The site considered here poses a problem of mixed chemistry. On a bacterial FlgD/Vpr Ig-like domain-containing protein, beta strands and their adjoining loops expose aromatic and aliphatic side chains among charged groups and backbone amides. A binder must cover the greasy parts without leaving buried polar groups unpaired.

Target sequence: MHQNYPNPFNPSTEIRFEIPTARDVQLRIYNQLGQTVRTLVDNRMKAGTYALEWDGQDQMGRSVASGVYFYNLEAGDFNQIRKMTLVK

Starting antibody Fv: VH: QVQLVQSGPEVKKPGASVKVSCKASGYTFTSSFISWVRQAPGQGLEWLGWIMIHVDKPNYAQKFQGRVTMTTDTSTSTASMELRSLRSDDTAVYYCARMLVYDPNGDDDDDENEEYPWGQGTLVTVSS VL: DIQMTQSPVSLSASVGDRVTITCRASQSILKYLNWYQQKPGRAPKLLIYYASRLATGGPSRFSGRGSETEFSLTISSLQPEDFATYYCQQDYSSPYTFGQGTKLEIK

In silico complex, binder last:
């Protein structure tokens, strides 16, 4: 999973990742408190290269505050979290 | 007072594994991020990764991907790092540290009250 | 990986001197640059974060500057307790790499 671009971002950023073989994939965004802000992916995905946008909104469609956020990709045994910064 | 207290020194043979623990105190649960850094004798600092303690989600340096596992136990406020398939060049002092997390748009006054201590270090010696 | 290069590798100075240490990044890291102080046999201590913000309890004689690829740490009037090794670190993109260090010694 790659670092988001742009970073810092306002209000949208792109998250790129590769899935080497078909597997269950979860991509979630957390705040500094470890609370889930948004789930971008929670399904089985085929092998491929993916690019997903986060628009700076929570699961309810509400704009989140500026600050530091974290995005986590889980795909089989792969588990990686990265830091990103929303500016407004 | 924010403190990180690490487990004692370890002596290992090549091919073994080591687990270093790091107990945090004086934190709120909402600020629980731990970085792991090592320093070989007479050398500089090398970053290993970080973990979000609350959700047990790690970020590993690519160099250590596949050899390192970082975990947390929120009931004891303890982070652990396991390094597998040890080599002589893994001999180092291993540090845990409170990960620096700040809002670049935030007010400096909000950051002034936060401390980002390091543990005392754990010497791991790998020798035949 | 983002390579961090410090200059000089070592420096001798006297109490009361003004000292400047530089750090270069192999690509833009905006202002995501931290400075640590390490004394022999001790863990590193955070001095400066986000290029120019002084850490809690840090002495005001320390200041940081820079953006993009070029950064510096300045000690305005060197004190006896400032003789240590100084490291820069980027926290822009993992792995959060350190510079090789600058050893500041008594002249």
């Amino acid at each position: 999973m790659h670092q988001n671009y742009p970073n810092p971002f306002n209000p949208s950023t792109e998250i790129r990742f590769e899935i080497p073989t078909a597997r269950d994939v979860q991509l979630r965004i957390y705040n500094q408190l470890g609370q889930t802000v948004r789930t971008l992916v929670d399904n089985r995905m085929k092998a491929g290269t993916y690019a997903l946008e986060w628009d700076g909104q929570d699961q309810m469609g509400r704009s989140v505050a500026s600050g530091v956020y974290f995005y986590n990709l889980e795909a089989g045994d792969f588990n990686q979290i990265r830091k990103m910064t929303l500016v407004k | 007072q924010v403190q990180l207290v690490q487990s004692g020194p370890e002596v290992k043979k090549p091919g073994a594994s080591v687990k270093v623990s790091c107990k945090a105190s004086g934190y709120t649960f909402t600020s629980s991020f731990i970085s792991w850094v090592r320093q070989a004798p007479g050398q500089g600092l090398e970053w290993l990764g970080w973990i979000m303690i609350h959700v047990d989600k790690p970020n590993y340096a690519q160099k250590f991907q596949g050899r390192v596992t970082m975990t947390t136990d929120t009931s004891t406020s303890t982070a652990s790092m396991e390094l597998r398939s040890l080599r002589s060049d893994d001999t180092a002092v291993y540090y845990c540290a409170r990960m620096l997390v700040y809002d670049p748009n935030g007010d400096d006054d909000d950051d002034e009250n936060e401390e980002y201590p390091w543990g005392q270090g754990t010497l791991v010696t790998v020798s035949s | 990986d983002i390579q961090m290069t410090q200059s000089p590798v070592s420096l001798s100075a006297s109490v009361g001197d003004r000292v400047t240490i530089t750090c270069r990044a192999s690509q833009s890291i905006l202002k995501y640059l931290n400075w640590y102080q390490q004394k022999p046999g001790r863990a590193p201590k955070l001095l400066i974060y986000y290029a120019s913000r002084l850490a809690t309890g840090g002495p005001s004689r320390f200041s940081g500057r820079g953006s993009e690829t070029e950064f510096s740490l300045t000690i305005s009037s060197l004190q006896p307790e400032d003789f240590a090794t100084y490291y820069c670190q980027q926290d822009y993109s993992s792995p959060y790499t350190f510079g090789q260090g600058t050893k500041l010694e008594i002249k």

Every structure and binding effect described here was computed, not measured. Antibody residues carry VH or VL and are numbered sequentially along each chain. Each candidate was made from the working design, the best so far, and compared with it.

The first candidate, VH V101G, was predicted to reduce affinity sharply. The CDR-H3 valine had rested against target Q32, V68 and F70, and the variant could not be placed reliably. Glycine presumably uncovered that largely nonpolar patch and loosened the loop.

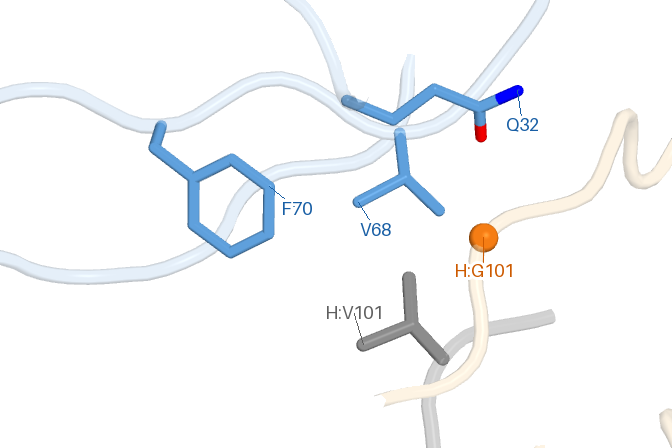
VH V101G near target Q32, V68 and F70, with the old side chain gray, the new one orange and target residues blue. Here and below, any dashes link polar atoms that lie close in one sampled model; the discussion ignores those that don't recur across predictions.

For VH V55Q+P58H, the model estimated greatly diminished binding. In CDR-H2, VH V55 had lain against target Y30 and G34, while VH P58 made a backbone hydrogen bond with target I81. No dependable pose emerged. Either the added polarity or the loss of proline's rigidity could have been responsible.

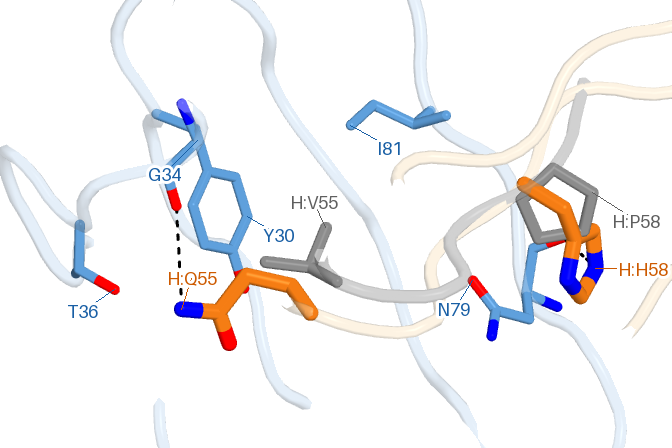
VH V55Q+P58H with target Y30, G34, T36, N79 and I81.

VL S94G left a weaker predicted binder. The CDR-L3 serine had hydrogen-bonded to target R82, and the variant's placement was uncertain. Glycine has no hydroxyl and frees the backbone, either of which might have cost binding.

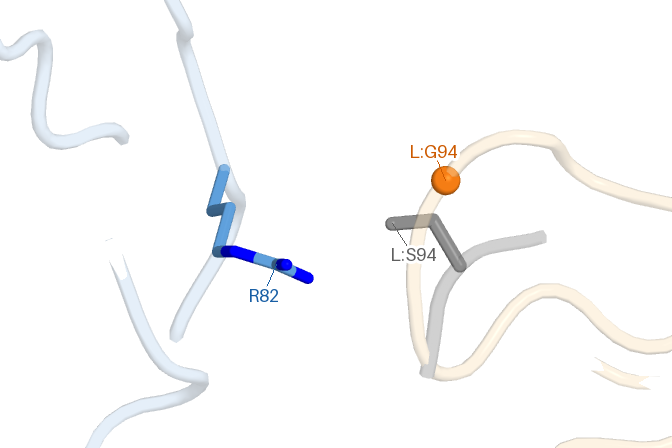
VL S94G beside target R82.

With VH M99W, the candidate likely ranked far below the working design. The CDR-H3 methionine had only grazed target K83, so lost contacts explained little. With no trustworthy pose available, one could only suspect that the rigid indole did not fit.

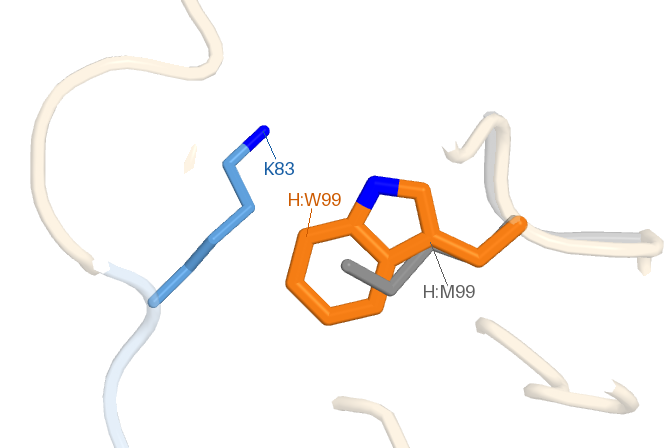
VH M99W beside target K83.

Against VH M52I+VL S94W, the working design was expected to remain much the better binder. VH M52 had spread across target Y30, G34, F70 and I81, and VL S94 had bonded to target R82. The variant found no settled orientation. Branched isoleucine might follow that surface poorly, and tryptophan might crowd the arginine, but the effects were not separated.

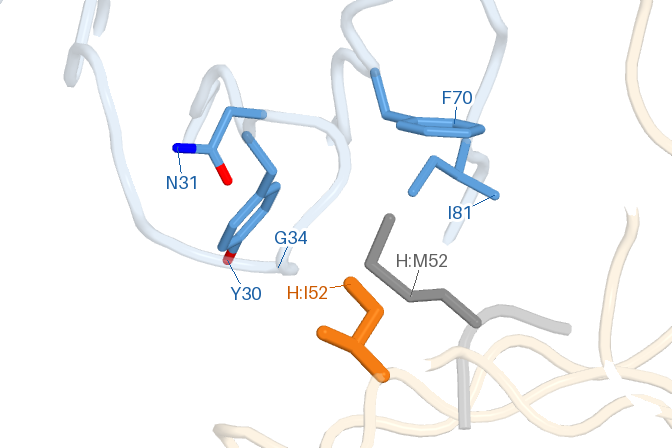
VH M52I with target Y30, N31, G34, F70 and I81.

Carrying VH V55L+V101H, the candidate was probably a far weaker binder, and its geometry stayed unresolved. One edit lengthened the side chain beside target Y30 and G34. The other brought a polar ring to the patch at target Q32, V68 and F70. Either might have spoiled a close fit.

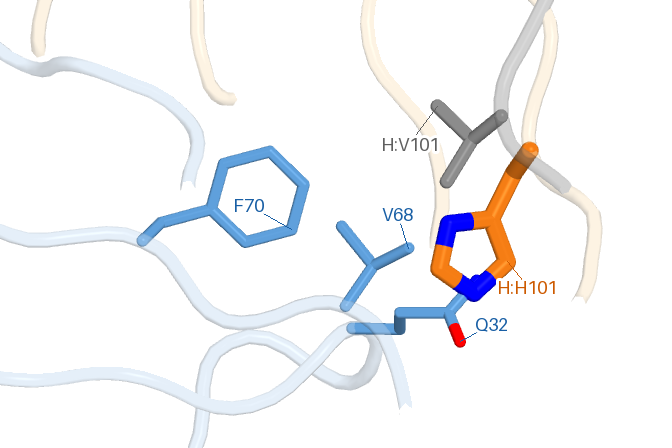
VH V101H laid onto the earlier pose, with target Q32, V68 and F70.

VL Y96P was a strongly affinity-reducing edit in the prediction, and gave no credible complex. The tyrosine had made only glancing contact with target K83. Its role may have been structural, since this end of CDR-L3 commonly lies against VH, and proline both removes the ring and restricts the backbone.

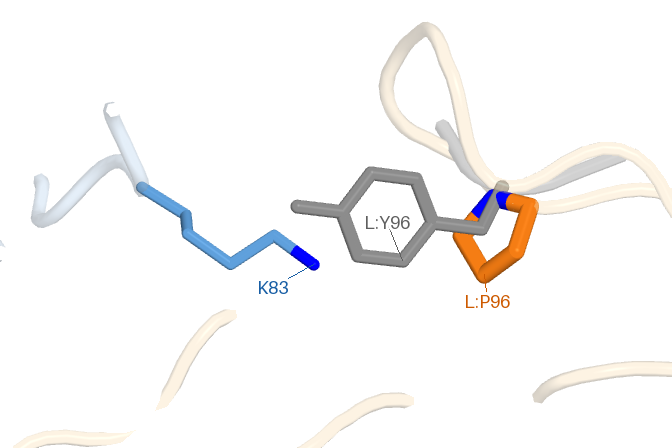
VL Y96P beside target K83.

The model estimated that VH V101M diminished binding severely. Methionine kept the nonpolar character facing target Q32, V68 and F70, yet could not be positioned with confidence. Taken with glycine and histidine, this suggested that valine's compact, branched shape mattered.

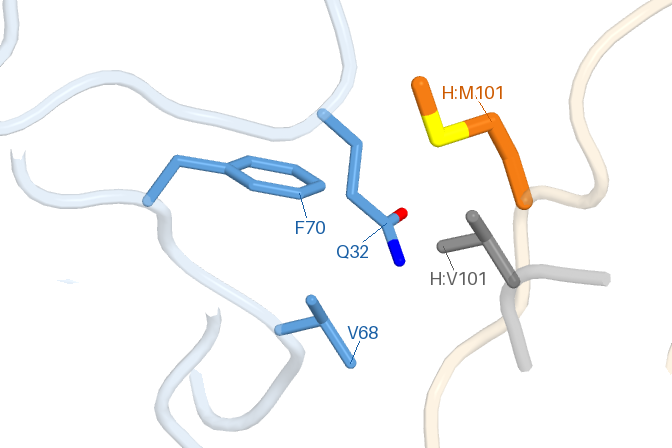
VH V101M with target Q32, V68 and F70.

VL Y92S made a stronger predicted binder and became the working design. The tyrosine had merely brushed target Q3 and N7, whereas serine hydrogen-bonded to target Q3 and paired its backbone with that of target K83. The smaller residue apparently let CDR-L3 approach the strand. As the pose shifted, VH S31, F33 and H54 gained contact with target L33, G34 and Q35 respectively, while VH P58 lost its bond to target I81.

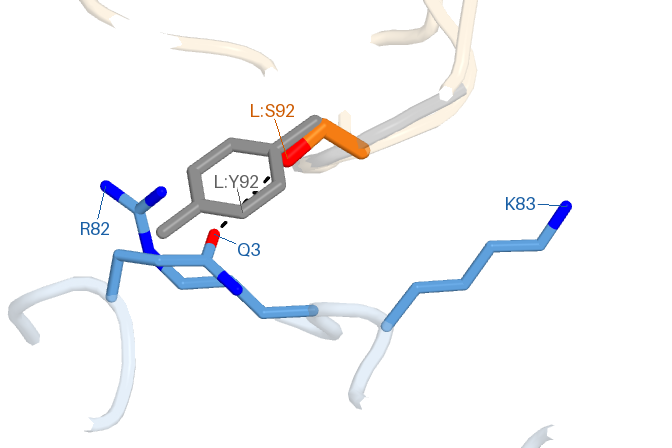
VL Y92S with target Q3, R82 and K83, the old binder laid onto the new pose.

With VH G106A, the candidate likely fell far below the working design, and no firm pose was obtained. This glycine had no steady target contact, so contacts did not explain the result. CDR-H3 may need a backbone conformation that alanine disfavors.

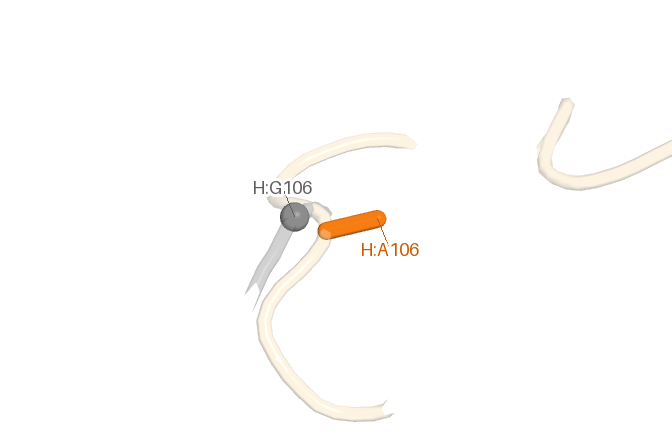
VH G106A, with no target residue near enough to draw.

Set against VH S31T+VL Y32N, the working design remained the better predicted binder. Threonine kept the contact with target L33. In CDR-L1, however, the tyrosine had hydrogen-bonded to target N7 and T85 and leaned on K83, while asparagine only skimmed target P8 in a shifted pose. Its shorter reach was a plausible cause, though neither edit was tested alone.

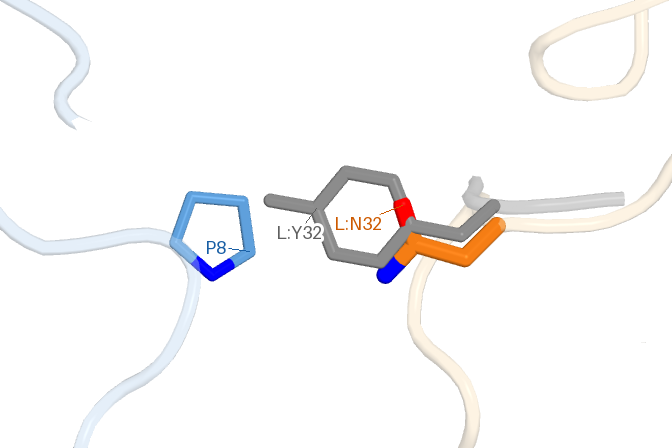
VL Y32N near target P8, the old binder laid onto the new pose.

Carrying VH S31Y, the candidate was probably much weaker. The CDR-H1 serine had touched target L33, and a ring could in principle cover more of that leucine. No reliable arrangement was found in this background, and the contacts offered no reason.

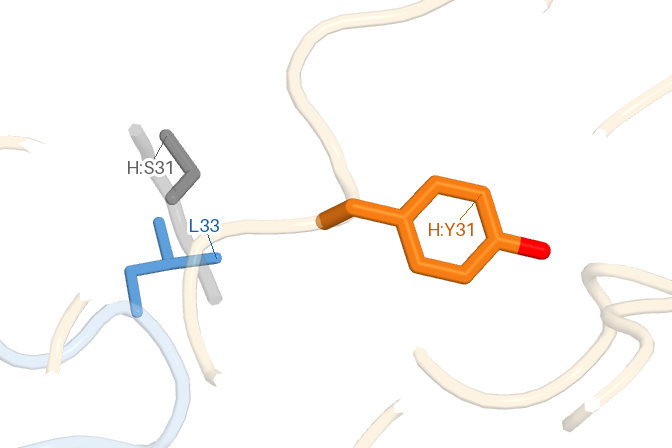
VH S31Y laid onto the earlier pose, beside target L33.

VL L30H was predicted to enhance affinity and was carried forward. Leucine had lain against the polar target residues Q3 and N7, whereas histidine settled against target P8. Flat rings often stack well on proline, and histidine may also have suited the polar surroundings better.

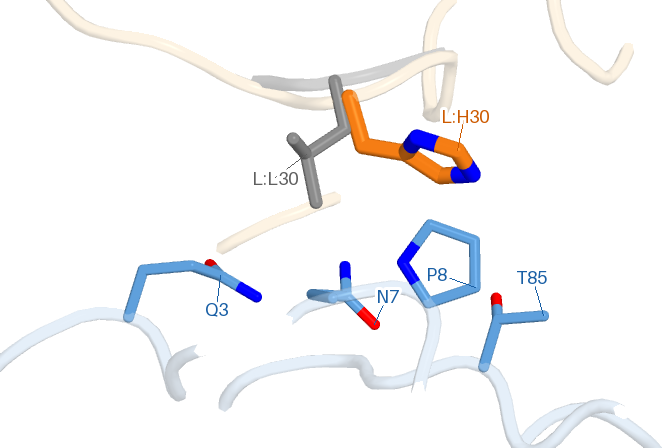
VL L30H with target Q3, N7, P8 and T85.

For VH P58T+VL S92Y, the model estimated a steep loss of binding and gave no convincing pose. VH P58 was by then only just in contact with target N79. Restoring the tyrosine removed the hydroxyl bonded to target Q3 and may have obstructed backbone pairing with target K83, although losing the proline could also have contributed.

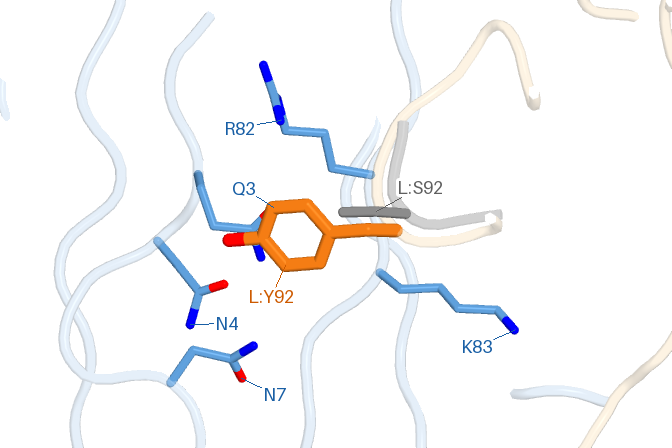
VL S92Y laid onto the earlier pose, with target Q3, N4, N7, R82 and K83.

VH M99S+VL Y32S left a far weaker predicted binder. The methionine had come to lie against target Q32 and F70, and the tyrosine engaged target N7, K83, M84 and T85. The pose moved, and neither serine held a steady contact. Both were presumably too short to reach those partners.

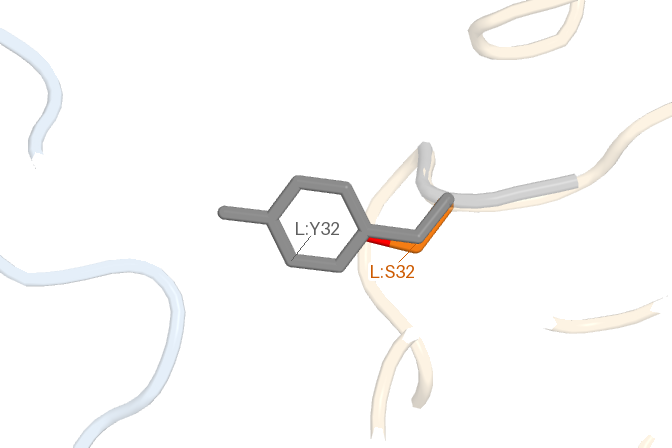
VL Y32S, the old binder laid onto the new pose, with no target residue near enough to draw.

With VH S31Y+L100P, the candidate likely ranked above the working design, and it took over that role. Tyrosine kept the contact with target L33, while proline gave up leucine's faint contact with target Q32. Elsewhere, VH F33 reached target Q32 and VH M52 reached target F70. VH K57 gained a hydrogen bond to target N72 and left the like charge of target R28, though VH N105 lost its bond to target S66.

Since VH S31Y alone had been unfavorable, context evidently mattered. Proline may have stiffened CDR-H3 usefully, but it was never tested alone, and VL H30 had also arrived in the meantime.

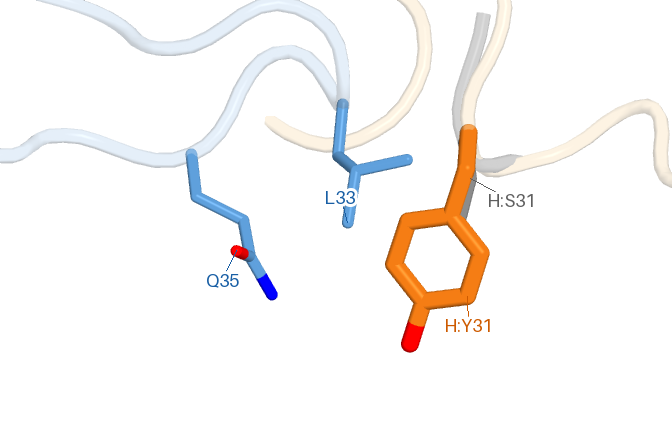
VH S31Y with target L33 and Q35.

VH H54S was expected to match the working design and was not adopted. Histidine had touched target G34 and Q35, and serine retained only the former. The contact with target Q35 therefore seemed to contribute little.

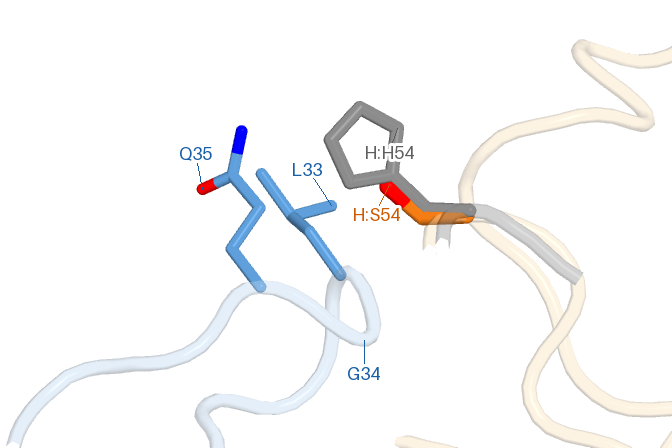
VH H54S with target L33, G34 and Q35.

Carrying VL Y32F, the candidate was probably a far weaker binder, with no well-defined pose. Phenylalanine kept the ring that had covered target K83 and M84 but lacked the hydroxyl for bonding to target N7 and T85. Together with the asparagine and serine variants, this pointed to a need for a polar group held at tyrosine's full reach.

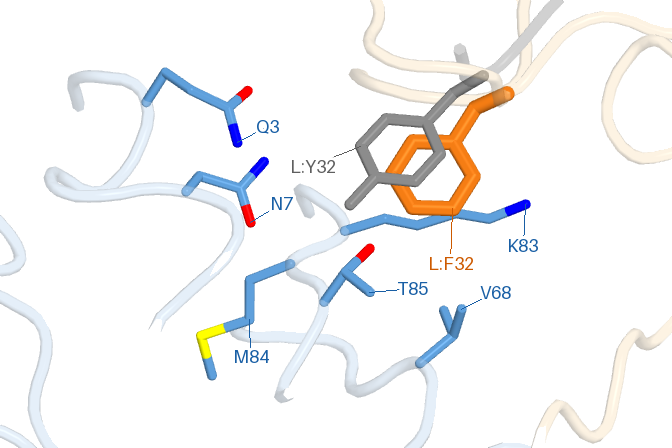
VL Y32F with target Q3, N7, V68, K83, M84 and T85.

The best design overall combined VH S31Y+L100P with VL L30H+Y92S. It was predicted to bind far better than the start, with moderate confidence in its modelled interface.

Final sequence: VH: QVQLVQSGPEVKKPGASVKVSCKASGYTFTYSFISWVRQAPGQGLEWLGWIMIHVDKPNYAQKFQGRVTMTTDTSTSTASMELRSLRSDDTAVYYCARMPVYDPNGDDDDDENEEYPWGQGTLVTVSS VL: DIQMTQSPVSLSASVGDRVTITCRASQSIHKYLNWYQQKPGRAPKLLIYYASRLATGGPSRFSGRGSETEFSLTISSLQPEDFATYYCQQDSSSPYTFGQGTKLEIK

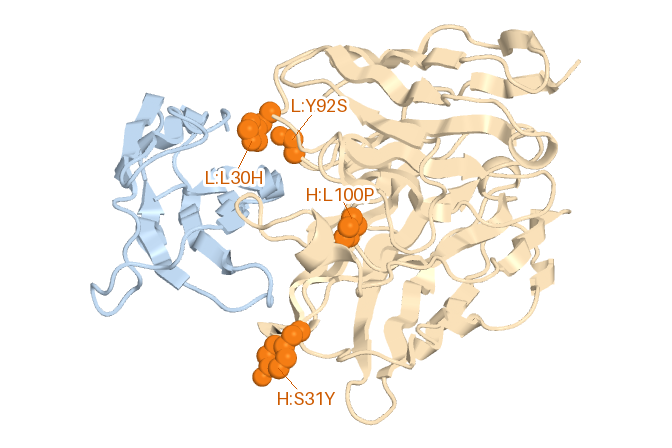
The final complex, with the target pale blue, the binder pale orange and side chains differing from the start as orange spheres.

For this target, the predictions favored nonpolar cover over Y30, F70 and I81, shared among VH F33, W50, M52, V55 and M99, with a compact valine at VH 101 beside target Q32. Along the target strand from I81 to T85, they favored precise hydrogen bonding. Small serines at VL 92 and VL 94 paired with its backbone, and VL Y32 supplied both a ring and a hydroxyl. Histidine suited VL 30 beside target P8, while salt bridges joined VL D91 to target K83 and VH K57 to target E74.

The predictions disfavored replacing VL Y32 or VH V101, adding bulk at VL 92 or VH 99, and putting glycine at VL 94. They also warned against disturbing VH G106 and VL Y96, despite their scant target contact. VH 54 tolerated a smaller residue, whereas tyrosine at VH 31 was favored only alongside VH P100 and VL H30.